The binder, a nanobody, covers a surface of the SecDF P1 head subdomain-containing protein from Celeribacter that is made of strands, neighbouring loops and one side of a helix. All structures and binding outcomes here are computed, and none has been measured.

Target sequence: MRSLFPFLFVAVLSGCTPSKPAVSFVAKDTTSLVVYSDQIKSAKLLSPEDQYTNDTHYVISITLDDEAAQEFASFSQDRVGETIDVRVCGATVVSPYLQSAIYGGMFQMTAPDQDEAKRMRSILLGKVECPQH

Starting nanobody: QVQLQESGGGLVQAGGSLRLSCAASGTISSIYNMGWYRQAPGKQREWVAGIDFLGDLSYADFVKGRFTISRDNAKNTVFLQMNSLKPEDTAVYYCNRWFALIGWDNGPWGKGTQVTVSS

Backbone model:
Amino acid sequence: MRSLFPFLFVAVLSGCTPSKPAVSFVAKDTTSLVVYSDQIKSAKLLSPEDQYTNDTHYVISITLDDEAAQEFASFSQDRVGETIDVRVCGATVVSPYLQSAIYGGMFQMTAPDQDEAKRMRSILLGKVECPQH
Amino acid sequence: QVQLQESGGGLVQAGGSLRLSCAASGTISSIYNMGWYRQAPGKQREWVAGIDFLGDLSYADFVKGRFTISRDNAKNTVFLQMNSLKPEDTAVYYCNRWFALIGWDNGPWGKGTQVTVSS
Repeated sequence: MRSLFPFLFVAVLSGCTPSKPAVSFVAKDTTSLVVYSDQIKSAKLLSPEDQYTNDTHYVISITLDDEAAQEFASFSQDRVGETIDVRVCGATVVSPYLQSAIYGGMFQMTAPDQDEAKRMRSILLGKVECPQH
Repeated sequence: QVQLQESGGGLVQAGGSLRLSCAASGTISSIYNMGWYRQAPGKQREWVAGIDFLGDLSYADFVKGRFTISRDNAKNTVFLQMNSLKPEDTAVYYCNRWFALIGWDNGPWGKGTQVTVSS
């Protein structure tokens, strides 16, 4: 049951500007880092022609603002050697193993087709509401 | 480590059916946004079907309603029901995550399972 009323209520409550959670990283001890949409400087779709594998896929290149980049680096330093749940819209997207700390505030996601890549990008940038799950 | 094991392939006549299974073990606690891929000799590996992180199902055009993806989260298993098989469906079939993070260890590809469809 998706409604525009929450969207309209946000517009009516114009004095409040809560950031939308875009993606979160959750460790096994439940420690988490939440990246908000307004902390994402860019989320760019990259051409399939940049690919090295036998697979066809699209890449979403995400660049964080400086504050989120520092938080990401700190979180990743403490979590090297762990499996981290990456969540979007409250759902685990992938649970990869973290081999090394991530500096520079950039990460890249692959998607197998353009429509799913565009949908993920729009969610991260806060342009589309999360579906009910 | 993450391990993916495909099974259920085999030799089948055109028009027949097979059900593939993909079991995930190791550090994967659930099978979010998993996909099936296939690779025929001399061709690039291509995506066949997927369940995205929101639970939505998607299929490549060439399956045309013949294949059905499903999952059992309690068993950490994804299935591909393949009906009305054609000789051009002959390939090694793989499962893997639909989304991945570049530079992280998302786990290796499995060995795949061979599907051979005779005319």

Residues are numbered sequentially along each chain, without an antibody numbering scheme. Every replacement is in the binder, and each candidate is made from and compared with the current lead, initially the starting nanobody.

## Candidate 1

Q: Binder Tyr32 in CDR1 grazes target Thr92, and binder Ala100 in CDR3 hydrogen-bonds through its backbone to target Thr110. Are Y32G and A100W likely to reinforce the interaction?

A: No, they likely undermine it severely. No credible complex is predicted. Glycine may loosen the loop or tryptophan may crowd the target's strand, but their effects cannot be separated.

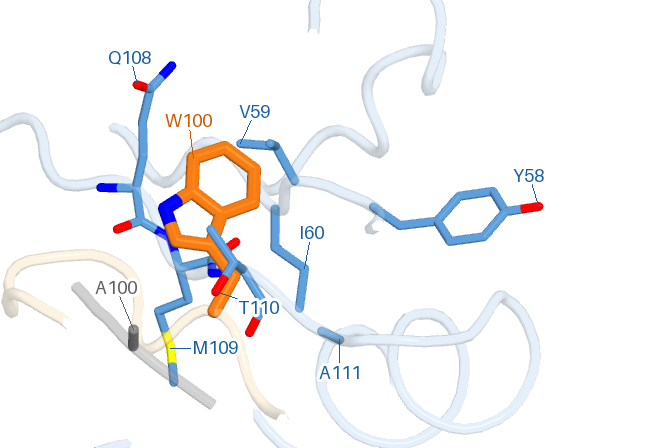
A100W overlaid on the lead's pose near target Met109 and Thr110, with the old side chain gray, the new one orange and target residues blue. Here and below, any dashes link polar atoms that lie close in one sampled model; some don't hold up in repeat predictions, and the text doesn't count them.

## Candidate 2

Q: Could Y32S alone, replacing the ring that grazes target Thr92, weaken the interaction?

A: Yes, it likely weakens it greatly. The binder has no dependable placement, which the loss of so light a contact does not explain.

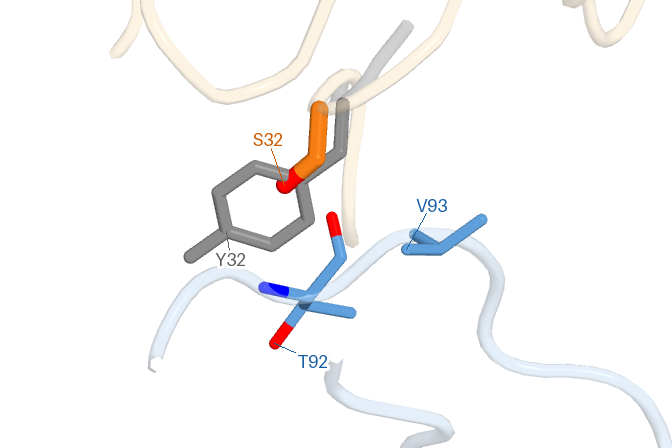
Y32S overlaid on the lead's pose near target Thr92 and Val93.

## Candidate 3

Q: Binder Leu54 in CDR2 rests against target Cys89, Arg119 and Pro131, and binder Leu101 in CDR3 against target Pro96 and Met109. If L54I and L101E were made, would binding suffer?

A: Yes, predicted binding suffers badly, with no reliable pose. A charge on a nonpolar patch is a plausible cause, though isoleucine's different branching may contribute.

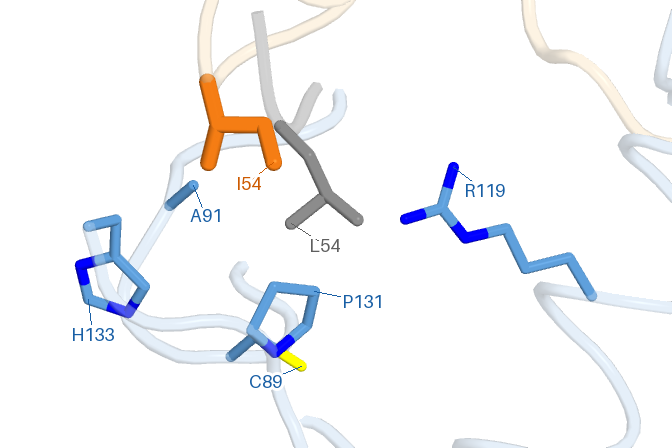
L54I overlaid on the lead's pose near target Cys89, Arg119 and Pro131.

## Candidate 4

Q: Binder Phe99 in CDR3 nestles among target Val93, Met109, Ala111, Glu116 and Met120. What does F99G do to binding?

A: It sharply weakens predicted binding, and no convincing complex forms. Removing the ring probably empties a largely hydrophobic pocket and makes the loop more flexible.

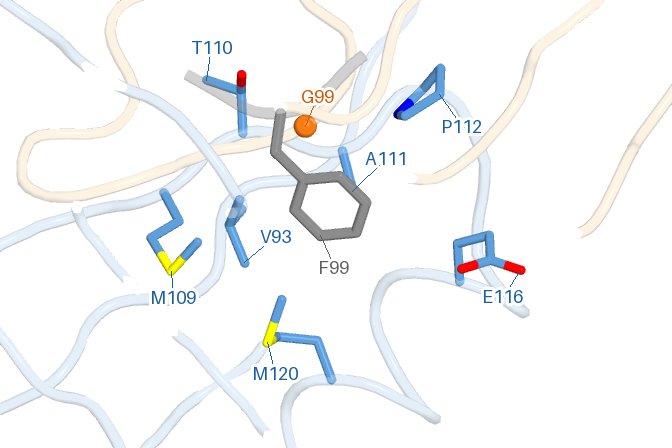
F99G overlaid on the lead's pose among target Val93, Met109 and Met120.

## Candidate 5

Q: Binder Asn33 in CDR1 hydrogen-bonds to the backbone of target Val93, and binder Asp56 in CDR2 forms a salt bridge with target Arg119. Would N33V with D56S bind differently from the current lead?

A: Yes, far more weakly in the prediction, which finds no trustworthy pose. Valine's side chain cannot hydrogen-bond, which may matter, but neither replacement is tested alone.

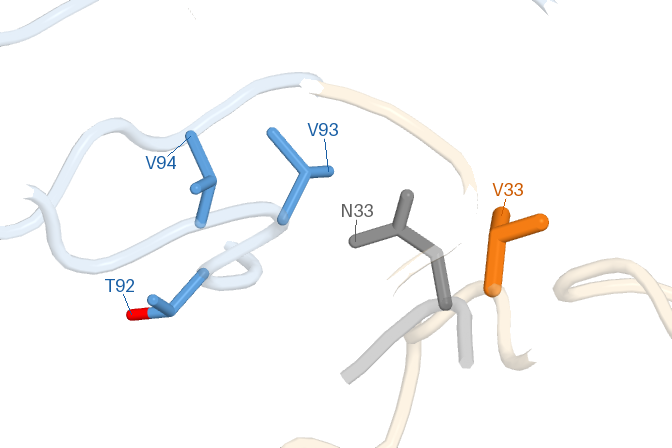
N33V beside target Thr92, Val93 and Val94.

## Candidate 6

Q: In CDR2, binder Asp52 pairs with target Arg119 near the like-charged Glu116, while binder Phe53 lies against target Val88, Ala91, Val93 and Met120. Are D52Y and F53D likely to reinforce the interaction?

A: No, they likely undermine it heavily, leaving the pose unresolved. The pair removes a salt bridge and brings a charge to a greasy pocket, and either could be costly.

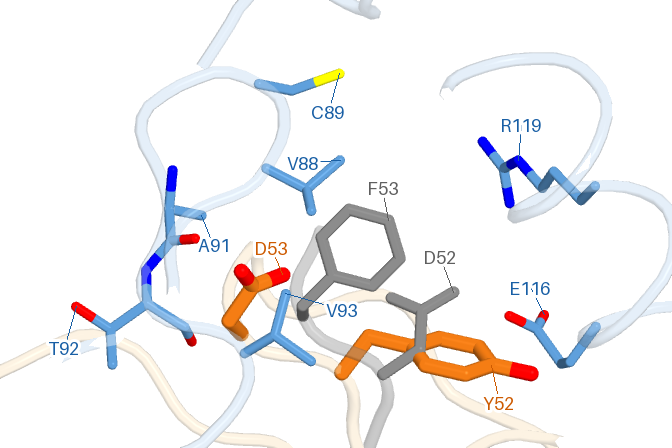
D52Y and F53D overlaid on the lead's pose near target Val88, Val93 and Arg119.

## Candidate 7

Q: Binder Asn33 hydrogen-bonds to target Val93, and binder Trp98 in CDR3 leans on target Pro112 and Glu116. Could N33T with W98F weaken the interaction?

A: Unlikely; it should strengthen it, and this becomes the current lead. Thr33 brushes target Thr92 and Val93, while Phe98 keeps both of tryptophan's partners. Smaller side chains may fit more easily, though the credit cannot be divided.

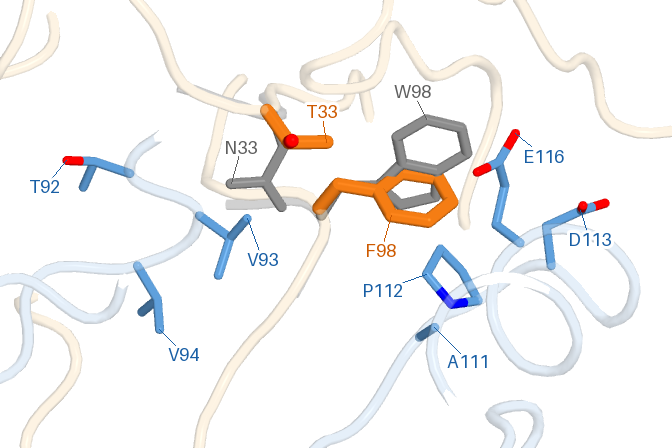
N33T and W98F near target Val93, Pro112 and Glu116.

## Candidate 8

Q: Binder Phe53 now touches target Val88, Cys89, Ala91, Val93 and Met120, and binder Leu101 touches target Met109. If F53L and L101F were made, would binding suffer?

A: Yes, it is expected to suffer greatly, with no settled pose. Both residues remain hydrophobic, suggesting that shape matters at one or both sites.

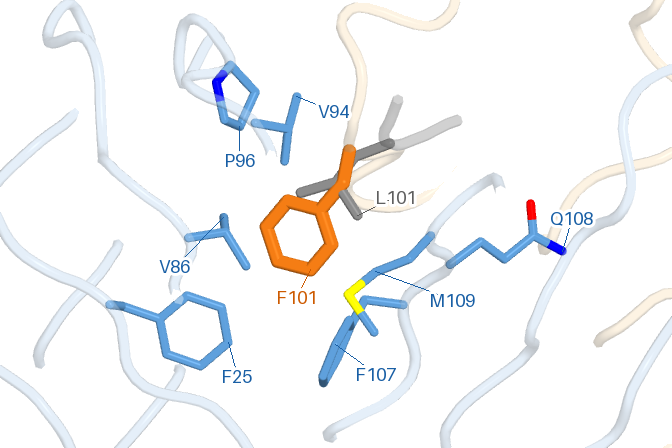
L101F near target Pro96, Phe107 and Met109.

## Candidate 9

Q: Binder Ser29 in CDR1 only skims target Thr92. What does S29D do to binding?

A: It strengthens predicted binding and joins the current lead. Asp29 likewise only skims that threonine, so direct contacts do not account for the gain.

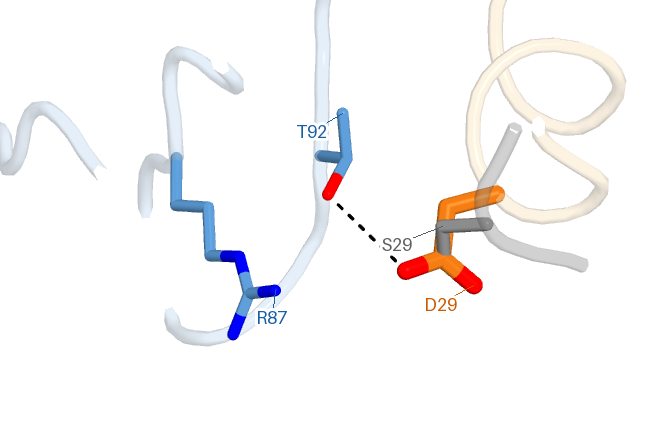
S29D near target Arg87 and Thr92.

## Candidate 10

Q: Binder Asp56 is salt-bridged to target Arg119, and binder Phe98 contacts target Pro112 and Glu116. Would D56T with F98L bind differently from the current lead?

A: Yes, more strongly by prediction, and both replacements are kept. Thr56 has little contact with target Arg119, Leu98 retains target Pro112, and binder Ser58 gains a hydrogen bond to target Glu116. Less bulk and negative charge near that glutamate may outweigh the lost salt bridge.

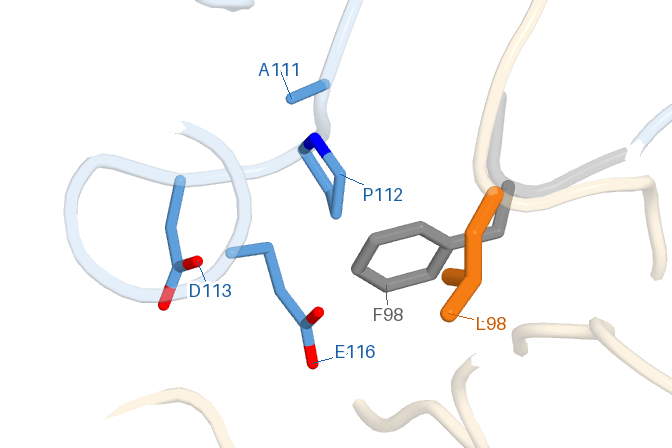
F98L near target Pro112 and Glu116.

## Candidate 11

Q: Binder Leu98 sits on target Pro112. Binder Ile102 in CDR3 touches target Val59, Gln108 and Thr110, with a backbone-to-backbone hydrogen bond to Gln108. Are L98F and I102P likely to reinforce the interaction?

A: No, they likely undermine it drastically, and no firm placement emerges. Phe98 was tolerated earlier, so suspicion falls on proline, which has no backbone NH to donate.

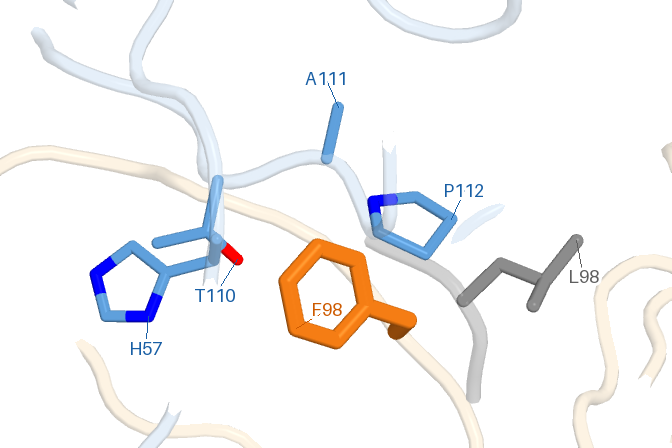
L98F overlaid on the lead's pose near target Ala111 and Pro112.

## Candidate 12

Q: In the current lead, binder Thr33 hydrogen-bonds to the backbone of target Val93, and binder Ile102 pairs with target Gln108. Could T33N with I102P weaken the interaction?

A: Yes, it likely weakens it. The binder shifts, and both residues touch their partners without those hydrogen bonds. Binder Phe99 and Leu101 lose target Met109, and new contacts, including a salt bridge from binder Asp29 to target Arg87, apparently fail to compensate.

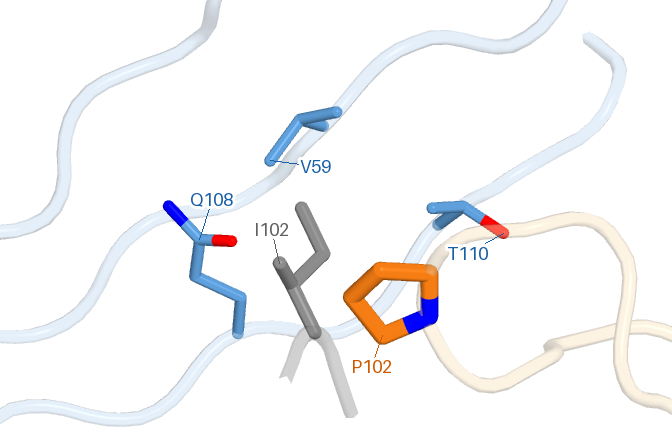
I102P beside target Val59, Gln108 and Thr110.

## Candidate 13

Q: Binder Tyr32 now rests on target Ala91, and binder Ile102 spans target Val59, Gln108 and Thr110. If Y32R and I102V were made, would binding suffer?

A: No, it should hold steady, and the current lead stays. Arg32 keeps target Ala91 and hydrogen-bonds to the backbone of target Gly90. Val102 preserves the backbone bond to target Gln108 but loses its other two partners, so gains and losses may cancel.

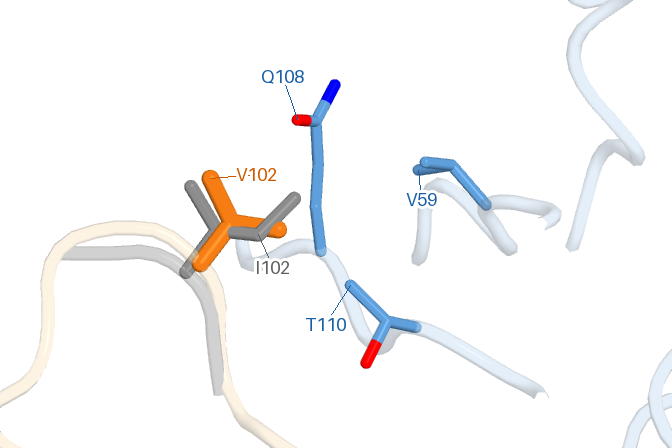
I102V beside target Val59, Gln108 and Thr110.

## Candidate 14

Q: With binder Tyr32 against target Ala91, what does Y32N do to binding?

A: Nothing notable; predicted binding holds steady, and the replacement is not kept. Asn32 makes the same contact, so a ring seems unnecessary in this lead. Why serine fared so poorly in the starting nanobody remains unclear.

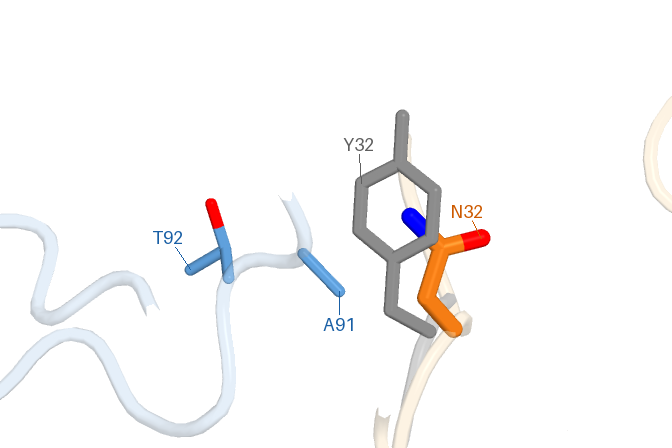
Y32N beside target Ala91 and Thr92.

## Candidate 15

Q: Binder Leu57 in CDR2 has no lasting target contact. Would L57I bind differently from the current lead?

A: Yes, much more weakly in the model. The pose moves, Ile57 grazes target Met106, and binder Trp104 loses target Phe25. Branching next to the backbone may disturb CDR2, though the contacts leave the cause uncertain.

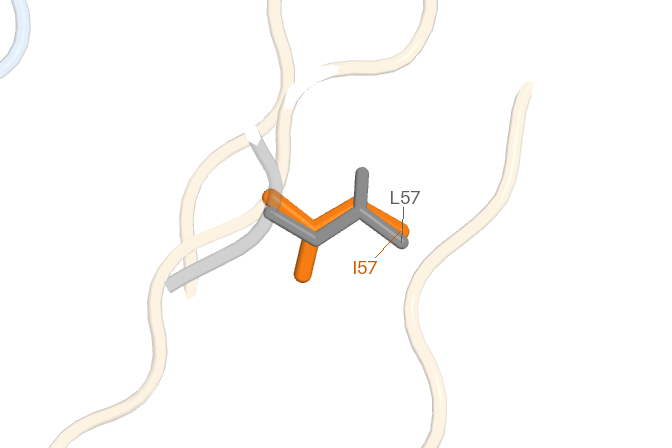
L57I with the old binder laid onto the new pose, and no target residue close enough to draw.

## Candidate 16

Q: Binder Ala100 hydrogen-bonds through its backbone to target Thr110. Is A100S likely to reinforce the interaction?

A: No, it likely leaves it as is, and alanine stays. Ser100 keeps the backbone bonds and adds a side-chain bond to the same threonine, perhaps only replacing one made with water.

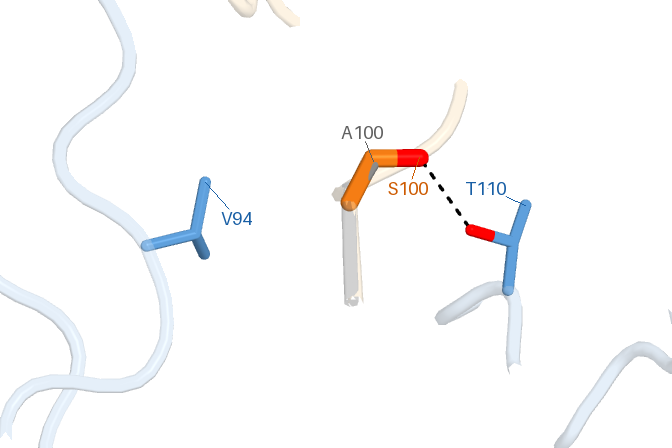
A100S near target Val94 and Thr110.

## Candidate 17

Q: Binder Leu101 lies on target Pro96 and Met109. Binder Asp105 in CDR3 touches target Tyr97 and Gln99, pairing with the backbone of Tyr97. Could L101H with D105V weaken the interaction?

A: Yes, it likely weakens it greatly, with no believable complex. Histidine may be too polar for this patch, or valine may distort the loop.

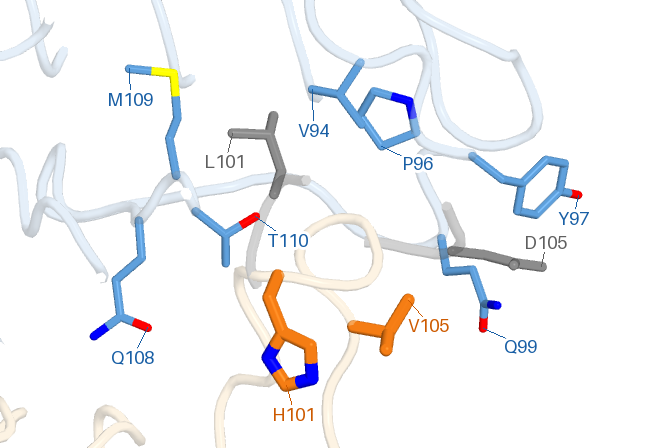
L101H and D105V near target Pro96, Tyr97 and Met109.

## What the target wants

The best design is candidate 10, carrying S29D, N33T, D56T and W98L. Its interface is confidently modelled, and its predicted binding is far better than at the start.

Final nanobody: QVQLQESGGGLVQAGGSLRLSCAASGTIDSIYTMGWYRQAPGKQREWVAGIDFLGTLSYADFVKGRFTISRDNAKNTVFLQMNSLKPEDTAVYYCNRLFALIGWDNGPWGKGTQVTVSS

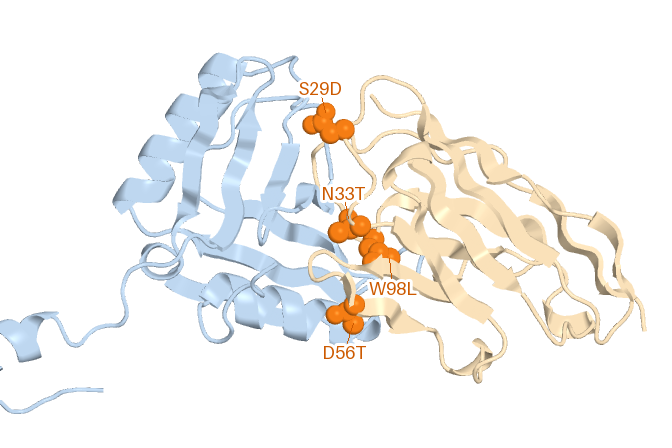
The final complex, with the target pale blue, the binder pale orange and side chains that differ from the start as orange spheres.

The predictions favor a hydrophobic core, with binder Phe53 and Phe99 against target Val93 and Met120, and binder Leu101 on target Pro96 and Met109. Binder Leu54 and Trp104 extend this packing, while binder residues 100, 102 and 105 pair with the backbones of target Thr110, Gln108 and Tyr97. Position 100 suits a small side chain, and 102 accepts isoleucine or valine.

Around that core, they favor binder Asp29, Thr33 bonded to target Val93, and Asp52 paired with target Arg119. Neutral Thr56 and compact Leu98 do well together, leaving binder Ser58 bonded to target Glu116.

They argue against removing the Phe99 ring or changing Leu57 to isoleucine, and against serine at 32, at least in the starting nanobody. Proline at 102 and charged or reshaped side chains at 53 and 101 also look unfavorable, though these were tested only alongside other replacements.